Substitutions in a minibinder against an ABC transporter family protein

The target was an ABC transporter family protein from Actinomycetes, possibly a single domain of it, and the binder was a 90-residue miniprotein. All structures and outcomes here come from structure prediction, not measurement, and real binding may differ.

Target sequence: MLLLDEPATGLDLAAREQLLTTIDDLDRSHPGVASVLVTHHLEELPSSTTHALLIAGGRTVASGTATEVITTEHVSTAFEHPIEVRYDGRWSARAR

Starting design: GKNLVAIAADDDDLEILLFIHGPFDFDDPDFQDRFARVYTRVRRRLRRARDEGRLTDAAYQAAVEEVAEELDAEAVRLFDSDGRLLARVS

Computed backbone of the complex, before any changes:
């Protein structure tokens, strides 16, 4: 299940509800299949995220489980800037 | 169930949200490469169309059809930042 938990990223409450409804509809229609959310903001990552794919310049920088991929090293490489990444039940990032 | 979040380190301001649904193997390097390539290509094309005043419903629809074809997806949906559905396959 994909959850958007960062309202500052441009989705309002109505937009988030529409998105969750769309996800539910897809899950009902095609059970057992995977869902992908594409984002530019680490704060939008649902806490239920199991896998991550980090892309820069049309190429994969890192892939695997969310905790293996979403690290200070990988994120800093992809964004070409020092970025501190933390996880304490939810993801956060801060440029250094 | 498996959920993938793709994080694209883009510096443009095109506000779209892409959802895809299908029998994907997230550990398959071929899937990862096809995803990175098609997403980057489609995003770049839509941004160019916006900058040239050609970002239309047809452009959005062509984008989701290309994603669906490249990934063999069962569903693709494209939204703007307000949650409005711009285009879909299935």
């Amino acid at each position: 299940m994909l959850l958007l938990d960062e309202p500052a990223t441009g989705l309002d409450l109505a937009a988030r509800e529409q998105l969750l409804t769309t996800i539910d509809d897809l899950d009902r229609s095609h059970p057992g299949v995977a869902s992908v959310l594409v984002t530019h903001h680490l704060e939008e990552l649902p806490s239920s995220t199991t896998h991550a794919l980090l892309i820069a310049g049309g190429r994969t920088v890192a892939s695997g489980t969310a905790t293996e991929v979403i690290t200070t090293e990988h994120v800093s490489t992809a964004f070409e800037h020092p970025i501190e990444v933390r996880y304490d039940g939810r993801w956060s990032a801060r440029a250094r | 169930g498996k959920n993938l979040v793709a994080i694209a380190a883009d510096d443009d301001d095109l506000e779209i949200l892409l959802f895809i649904h299908g029998p994907f193997d997230f550990d398959d390097p071929d899937f990862q490469d096809r995803f990175a390539r098609v997403y980057t290509r489609v995003r770049r094309r839509l941004r160019r169309a916006r900058d040239e005043g050609r970002l239309t419903d047809a452009a959005y629809q062509a984008a989701v059809e290309e994603v669906a074809e490249e990934l063999d997806a069962e569903a693709v949906r494209l939204f703007d930042s307000d949650g409005r559905l711009l285009a879909r396959v299935s």

In the starting model, the binder's first strand (N3 to A8) lay between two target strands, making backbone hydrogen bonds with S35 to T39 on one side and H51 to I55 on the other. Its second strand (L17 to G22) paired with target A34 to V38 and leaned on the target helix bearing L19, I23 and L26. The binder's first helix covered target V36, V38, L53 and I55. Every substitution below is in the binder, and each variant was made from the running best and compared with it.

1. I20F+Q32T was predicted to be tolerated, and the starting design remained the running best. Binder F20 kept the backbone pairing with target V36 and added side-chain packing against it. Binder T32 still touched target L53 but lost the glutamine's contact and hydrogen bond with target S63. The gain and loss may have cancelled, or neither may have mattered much.

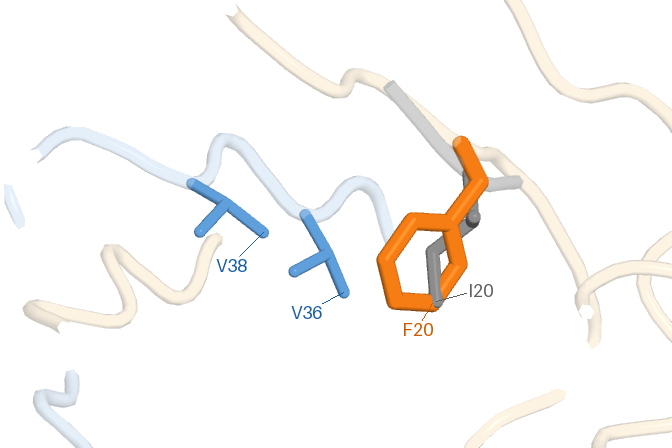
I20F beside target V36 and V38, with the old side chain in gray, the new one in orange and target residues in blue. Here and below, any dashes link polar atoms that lie close in one sampled model; the description keeps to bonds found in a majority of the models.

2. A8P+R43S increased predicted affinity and became the running best. Proline has no amide hydrogen, and binder P8 gave up the backbone bond to target T39, but its ring packed against target V38 and H40. Binder S43 lost the arginine's hydrogen bond to H40, while the backbone of binder D11 gained one. A rigid ring may suit the end of this strand, although neither substitution was tested alone.

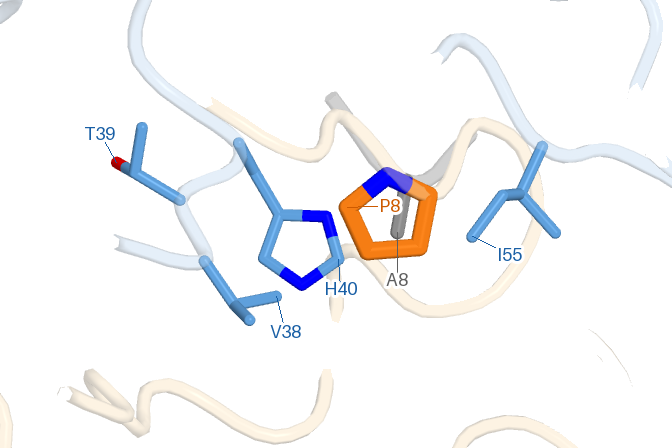
A8P with target V38, T39, H40 and I55.

3. A6G+L17A+R37H was predicted to be severely damaging and was discarded. The model could not place this variant reliably, so its contacts were unknown. Previously, binder A6 had paired with target L37 and T39 and touched V38, binder L17 had rested on target L19, L37 and T39, and binder R37 had only grazed target G58. A flexible glycine within the strand and the loss of leucine's bulk were both plausible causes.

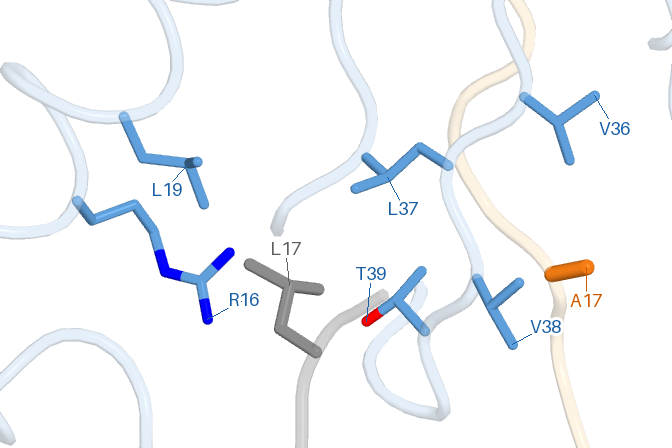
L17A, overlaid on the earlier design's pose, with target R16, L19 and V36 to T39.

4. With P8A+L17F+D82N, the modelled interface deteriorated, and the running best stood. Binder A8 regained the backbone bond to target T39 but lost the proline's packing on V38 and H40. Binder F17 kept the leucine's partners and also reached target R16, while binder 82 remained marginal to the interface. The result fitted a benefit from proline, though the larger ring at 17 could also have been responsible.

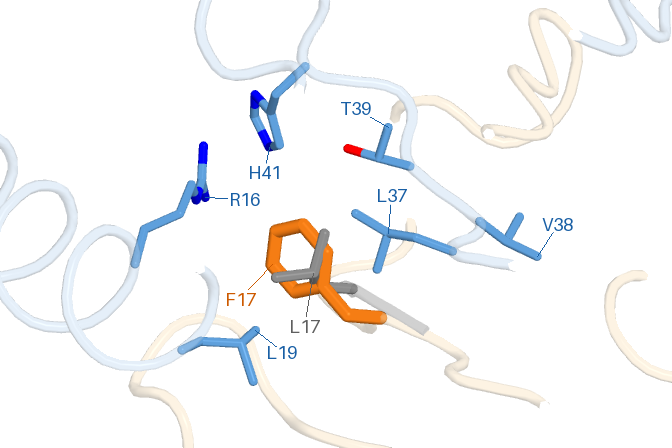
L17F with target R16, L19, L37, V38, T39 and H41.

5. A6K+L18F+R44I was predicted to destabilize the complex greatly and was dropped. No credible binding arrangement emerged. Binder A6 and L18 had both packed against target V38 while making backbone bonds to its strand, whereas binder R44 had no lasting target contact. A long, charged lysine probably fitted poorly in this nonpolar space, and phenylalanine may have added to the crowding.

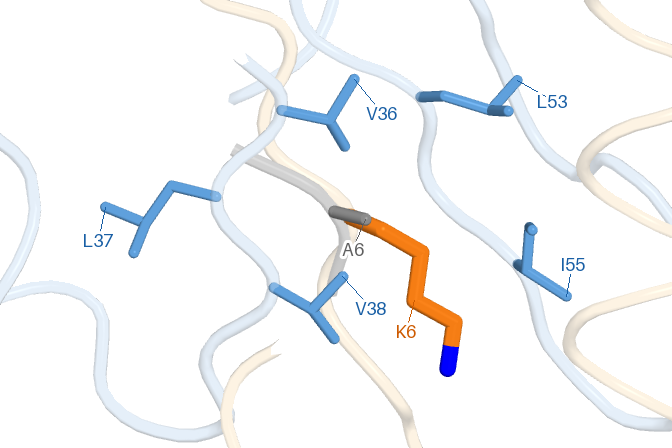
A6K with target V36, L37, V38, L53 and I55.

6. L4I+D82N left predicted binding essentially unchanged and was not carried forward. Binder I4 retained the backbone bonds to target S35 and L37 and the packing on V36 and H51, but no longer reached A52 or L53. Binder F26 picked up those residues while leaving target A34 and V36, which may have compensated. Binder N82, like the aspartate, only brushed target D12 and A15.

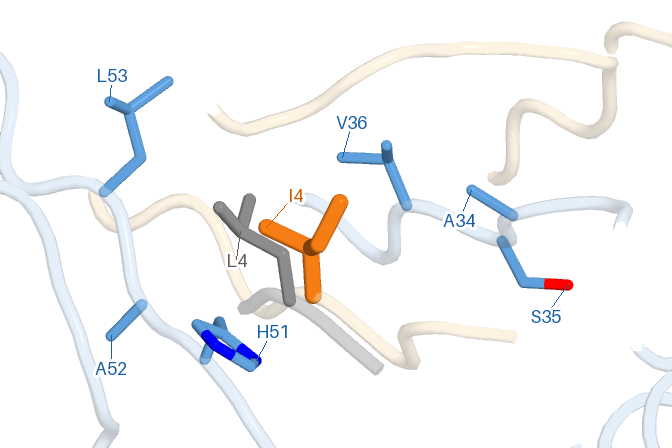
L4I with target A34 to V36 and H51 to L53.

7. I20T+F26L was also predicted to be tolerated, leaving the running best in place. Binder T20 preserved the backbone pairing with target V36, suggesting that this position contributed mainly through its main chain. Binder L26 touched target A34 but lost the phenylalanine's contacts with V36 and H51. Binder F31 now packed on V36, perhaps filling in for the missing ring.

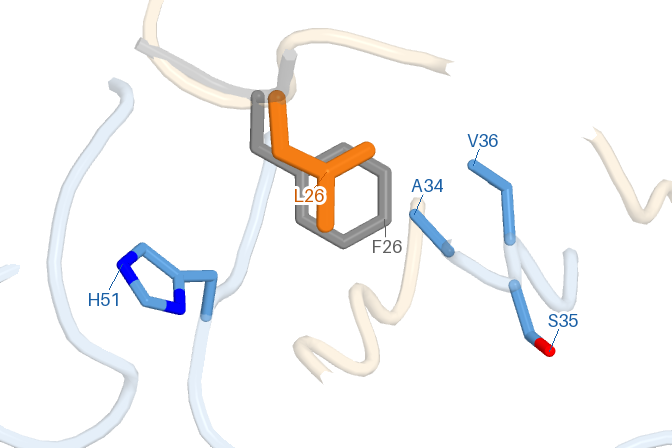
F26L with target A34, S35, V36 and H51.

8. For A36R+D82N, predicted binding was stronger, and both substitutions entered the running best. Binder R36 kept the alanine's contacts with target I55 and R59, extended to T60 and hydrogen-bonded to the backbone of G58. Arginine can lay its long chain along a surface while its tip donates to a carbonyl. It was the likelier contributor, since binder N82 still scarcely met the target, but it was not isolated.

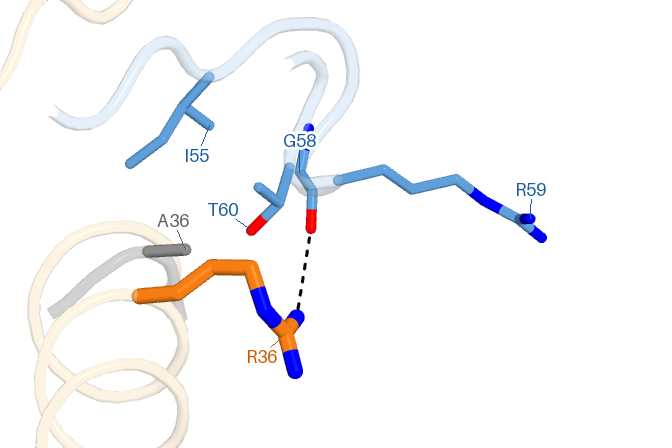
A36R with target I55, G58, R59 and T60.

9. V5I+A9W sharply decreased predicted affinity and was set aside. Binder I5 kept its strand pairing and added contacts with target L37 and P46. Binder W9 retained the backbone bond to target I55 and touched target F79 but lost A78, and binder I7 also lost its contact with target F79. Tryptophan may have been too large for the alanine's niche, though crowding by I5 could not be excluded.

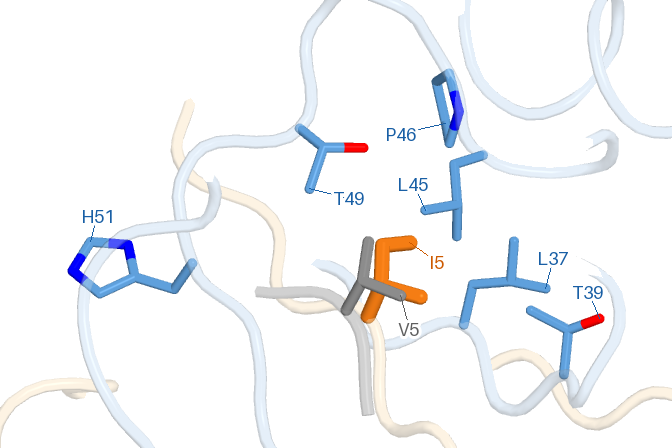
V5I with target L37, T39, L45, P46, T49 and H51.

10. A6S+L18E+N82D made the modelled interface deteriorate markedly and was not kept. Binder S6 held its backbone bonds but stopped packing on target V38. Binder E18 lost both the packing and the backbone pairing with V38, and binder D82 had no persistent contact. Placing a hydroxyl and a charge against a nonpolar surface probably cost more in lost hydration than it returned.

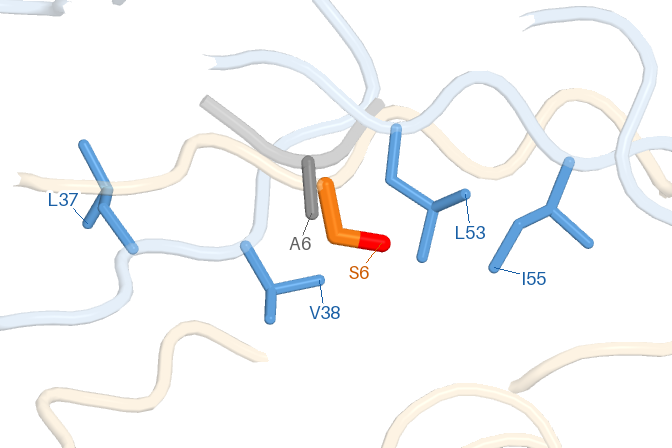
A6S with target L37, V38, L53 and I55.

11. F26Y+E74L was predicted to be highly damaging, so the running best was unchanged. The variant had no dependable placement on the target. Binder F26 had sat against target A34, V36 and H51, and binder E74 against target V33. Since leucine had been tolerated at 26, the tyrosine's extra hydroxyl may have lacked room or a partner, but the earlier contacts could not distinguish this from an effect of E74L.

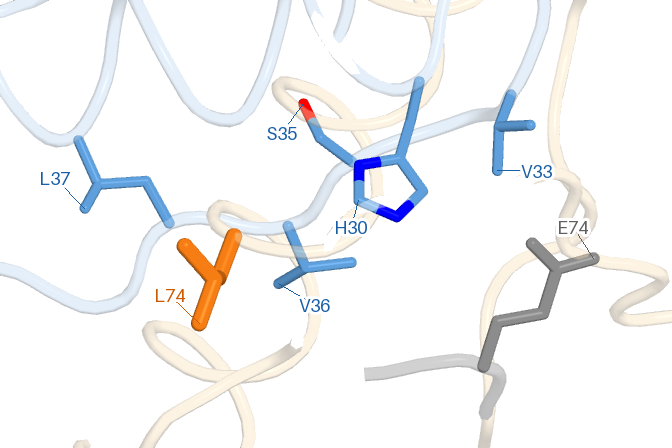
E74L, overlaid on the earlier design's pose, with target H30, V33, S35, V36 and L37.

12. With L4V+R77T+F79W, predicted binding was weaker, and the variant was dropped. Binder V4 kept its backbone bonds but fell short of target L53. Binder T77 lost the arginine's contact with target L26, and binder W79 merely skimmed target L19, where phenylalanine had packed on L19 and T22. Isoleucine at 4 had lost L53 without evident penalty, so reduced coverage of the target helix seemed the likelier explanation.

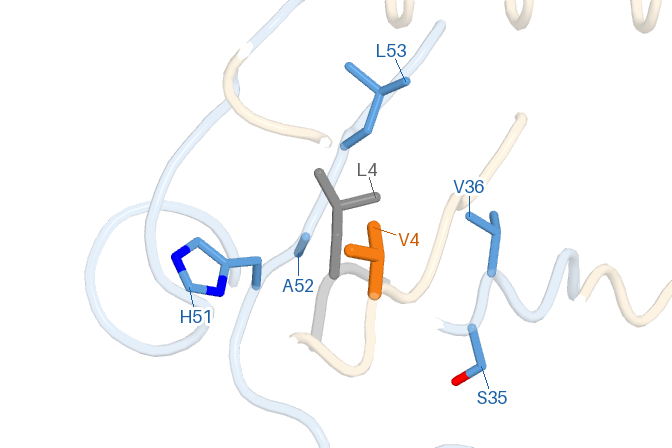
L4V with target S35, V36, H51, A52 and L53.

13. D27N+F31V was predicted to destabilize the complex and was not retained. Binder N27 still hydrogen-bonded to target H51, while binder V31 lost the phenylalanine's faint contact with target V36. Elsewhere, binder H21 exchanged its hydrogen bond with target D27 for one with S35, and binder N3 lost its bond to S35. These modest shifts did not clearly explain the decline.

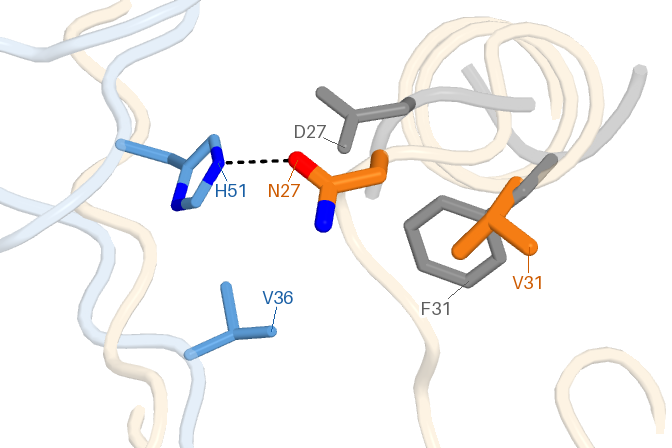
D27N and F31V with target V36 and H51.

14. D11S+I16L+F19Q was predicted to be advantageous and became the running best. Binder Q19 stayed against target I23 and L26 and traded the ring's contacts with S35 to L37 for hydrogen bonds to target D27 and the backbone of I23. Binder S11 lost the backbone bond to target H40, but binder D13 and E15 gained bonds to H40 and H41, respectively. Binder L16 remained peripheral. Either the new amide or the changed loop contacts could have supplied the gain.

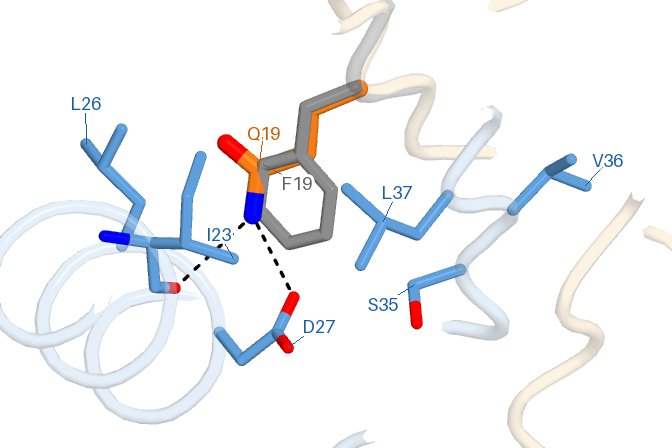
F19Q with target I23, L26, D27, S35, V36 and L37.

15. L4M+R36V decreased predicted affinity and was not adopted. Binder M4 kept the leucine's contacts and additionally reached target A52 and L53. Binder V36 packed on target I55, G58 and R59 but lost T60 and the hydrogen bond to G58, and binder D13 let go of target H40. The extra packing apparently did not offset the lost polar contacts, consistent with a useful role for the arginine.

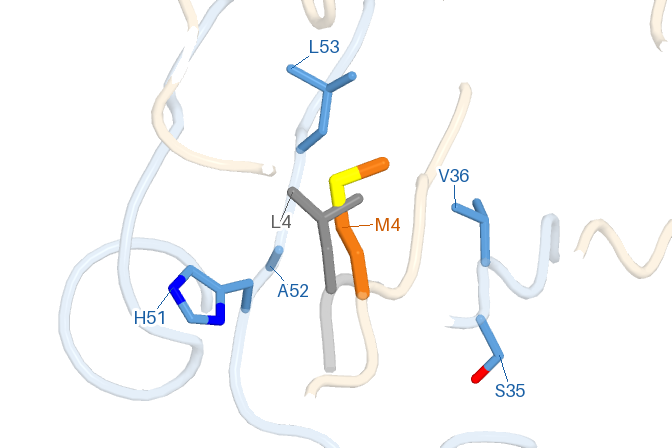
L4M with target S35, V36, H51, A52 and L53.

16. For A9Q+Q19E, predicted binding was much weaker, and the running best stood. Binder Q9 lost target A78 and binder I7 lost target F79, just as with tryptophan at 9. Binder E19 lost the glutamine's hydrogen bonds and hardly contacted the target. Glutamate lacks the amide's donor group and would be expected to repel target D27, so both substitutions may have contributed.

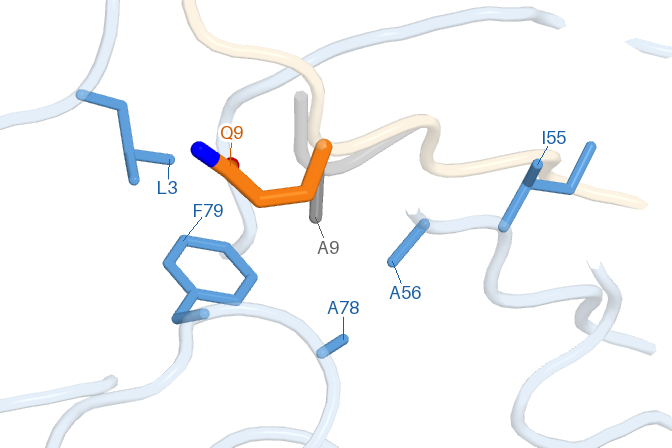
A9Q with target L3, I55, A56, A78 and F79.

The best design overall was variant 14, which carried A8P+D11S+I16L+F19Q+A36R+R43S+D82N. Its predicted binding was far stronger than that of the starting design, and its interface was modelled with confidence.

Final design: GKNLVAIPADSDDLELLLQIHGPFDFDDPDFQDRFRRVYTRVSRRLRRARDEGRLTDAAYQAAVEEVAEELDAEAVRLFDSNGRLLARVS

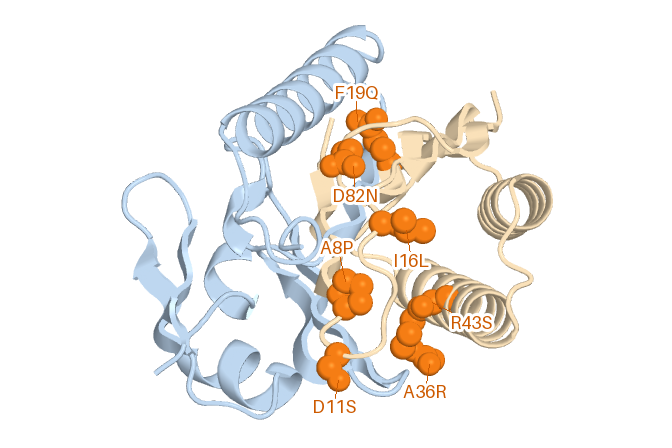
The whole final complex, with the target in pale blue, the binder in pale orange and side chains that differ from the start as orange spheres.

The predictions favored a binder whose strands, at positions 3 to 9 and 18 to 22, paired with the target's own and carried well-fitted nonpolar side chains. These included leucine or isoleucine at binder 4, valine at 5, isoleucine at 7, alanine at 6 and 9, proline at 8 and leucine at 17 and 18. Binder F35 covered the target's sheet, and binder R77 and F79 covered its helix. Around this core, the favored designs offered hydrogen-bond donors, with binder Q19 facing target D27 and binder R36 facing the backbone of target G58, plus acidic loop residues near target H40 and H41. Binder 20 and 82 appeared permissive.

Because substitutions always came in groups, the cautions are inferences. The predictions argued against replacing alanine at binder 6, enlarging binder 9, placing charge against target V38, setting an acid beside target D27 and stripping contacts from the target helix. Additional packing alone was no guarantee of stronger predicted binding.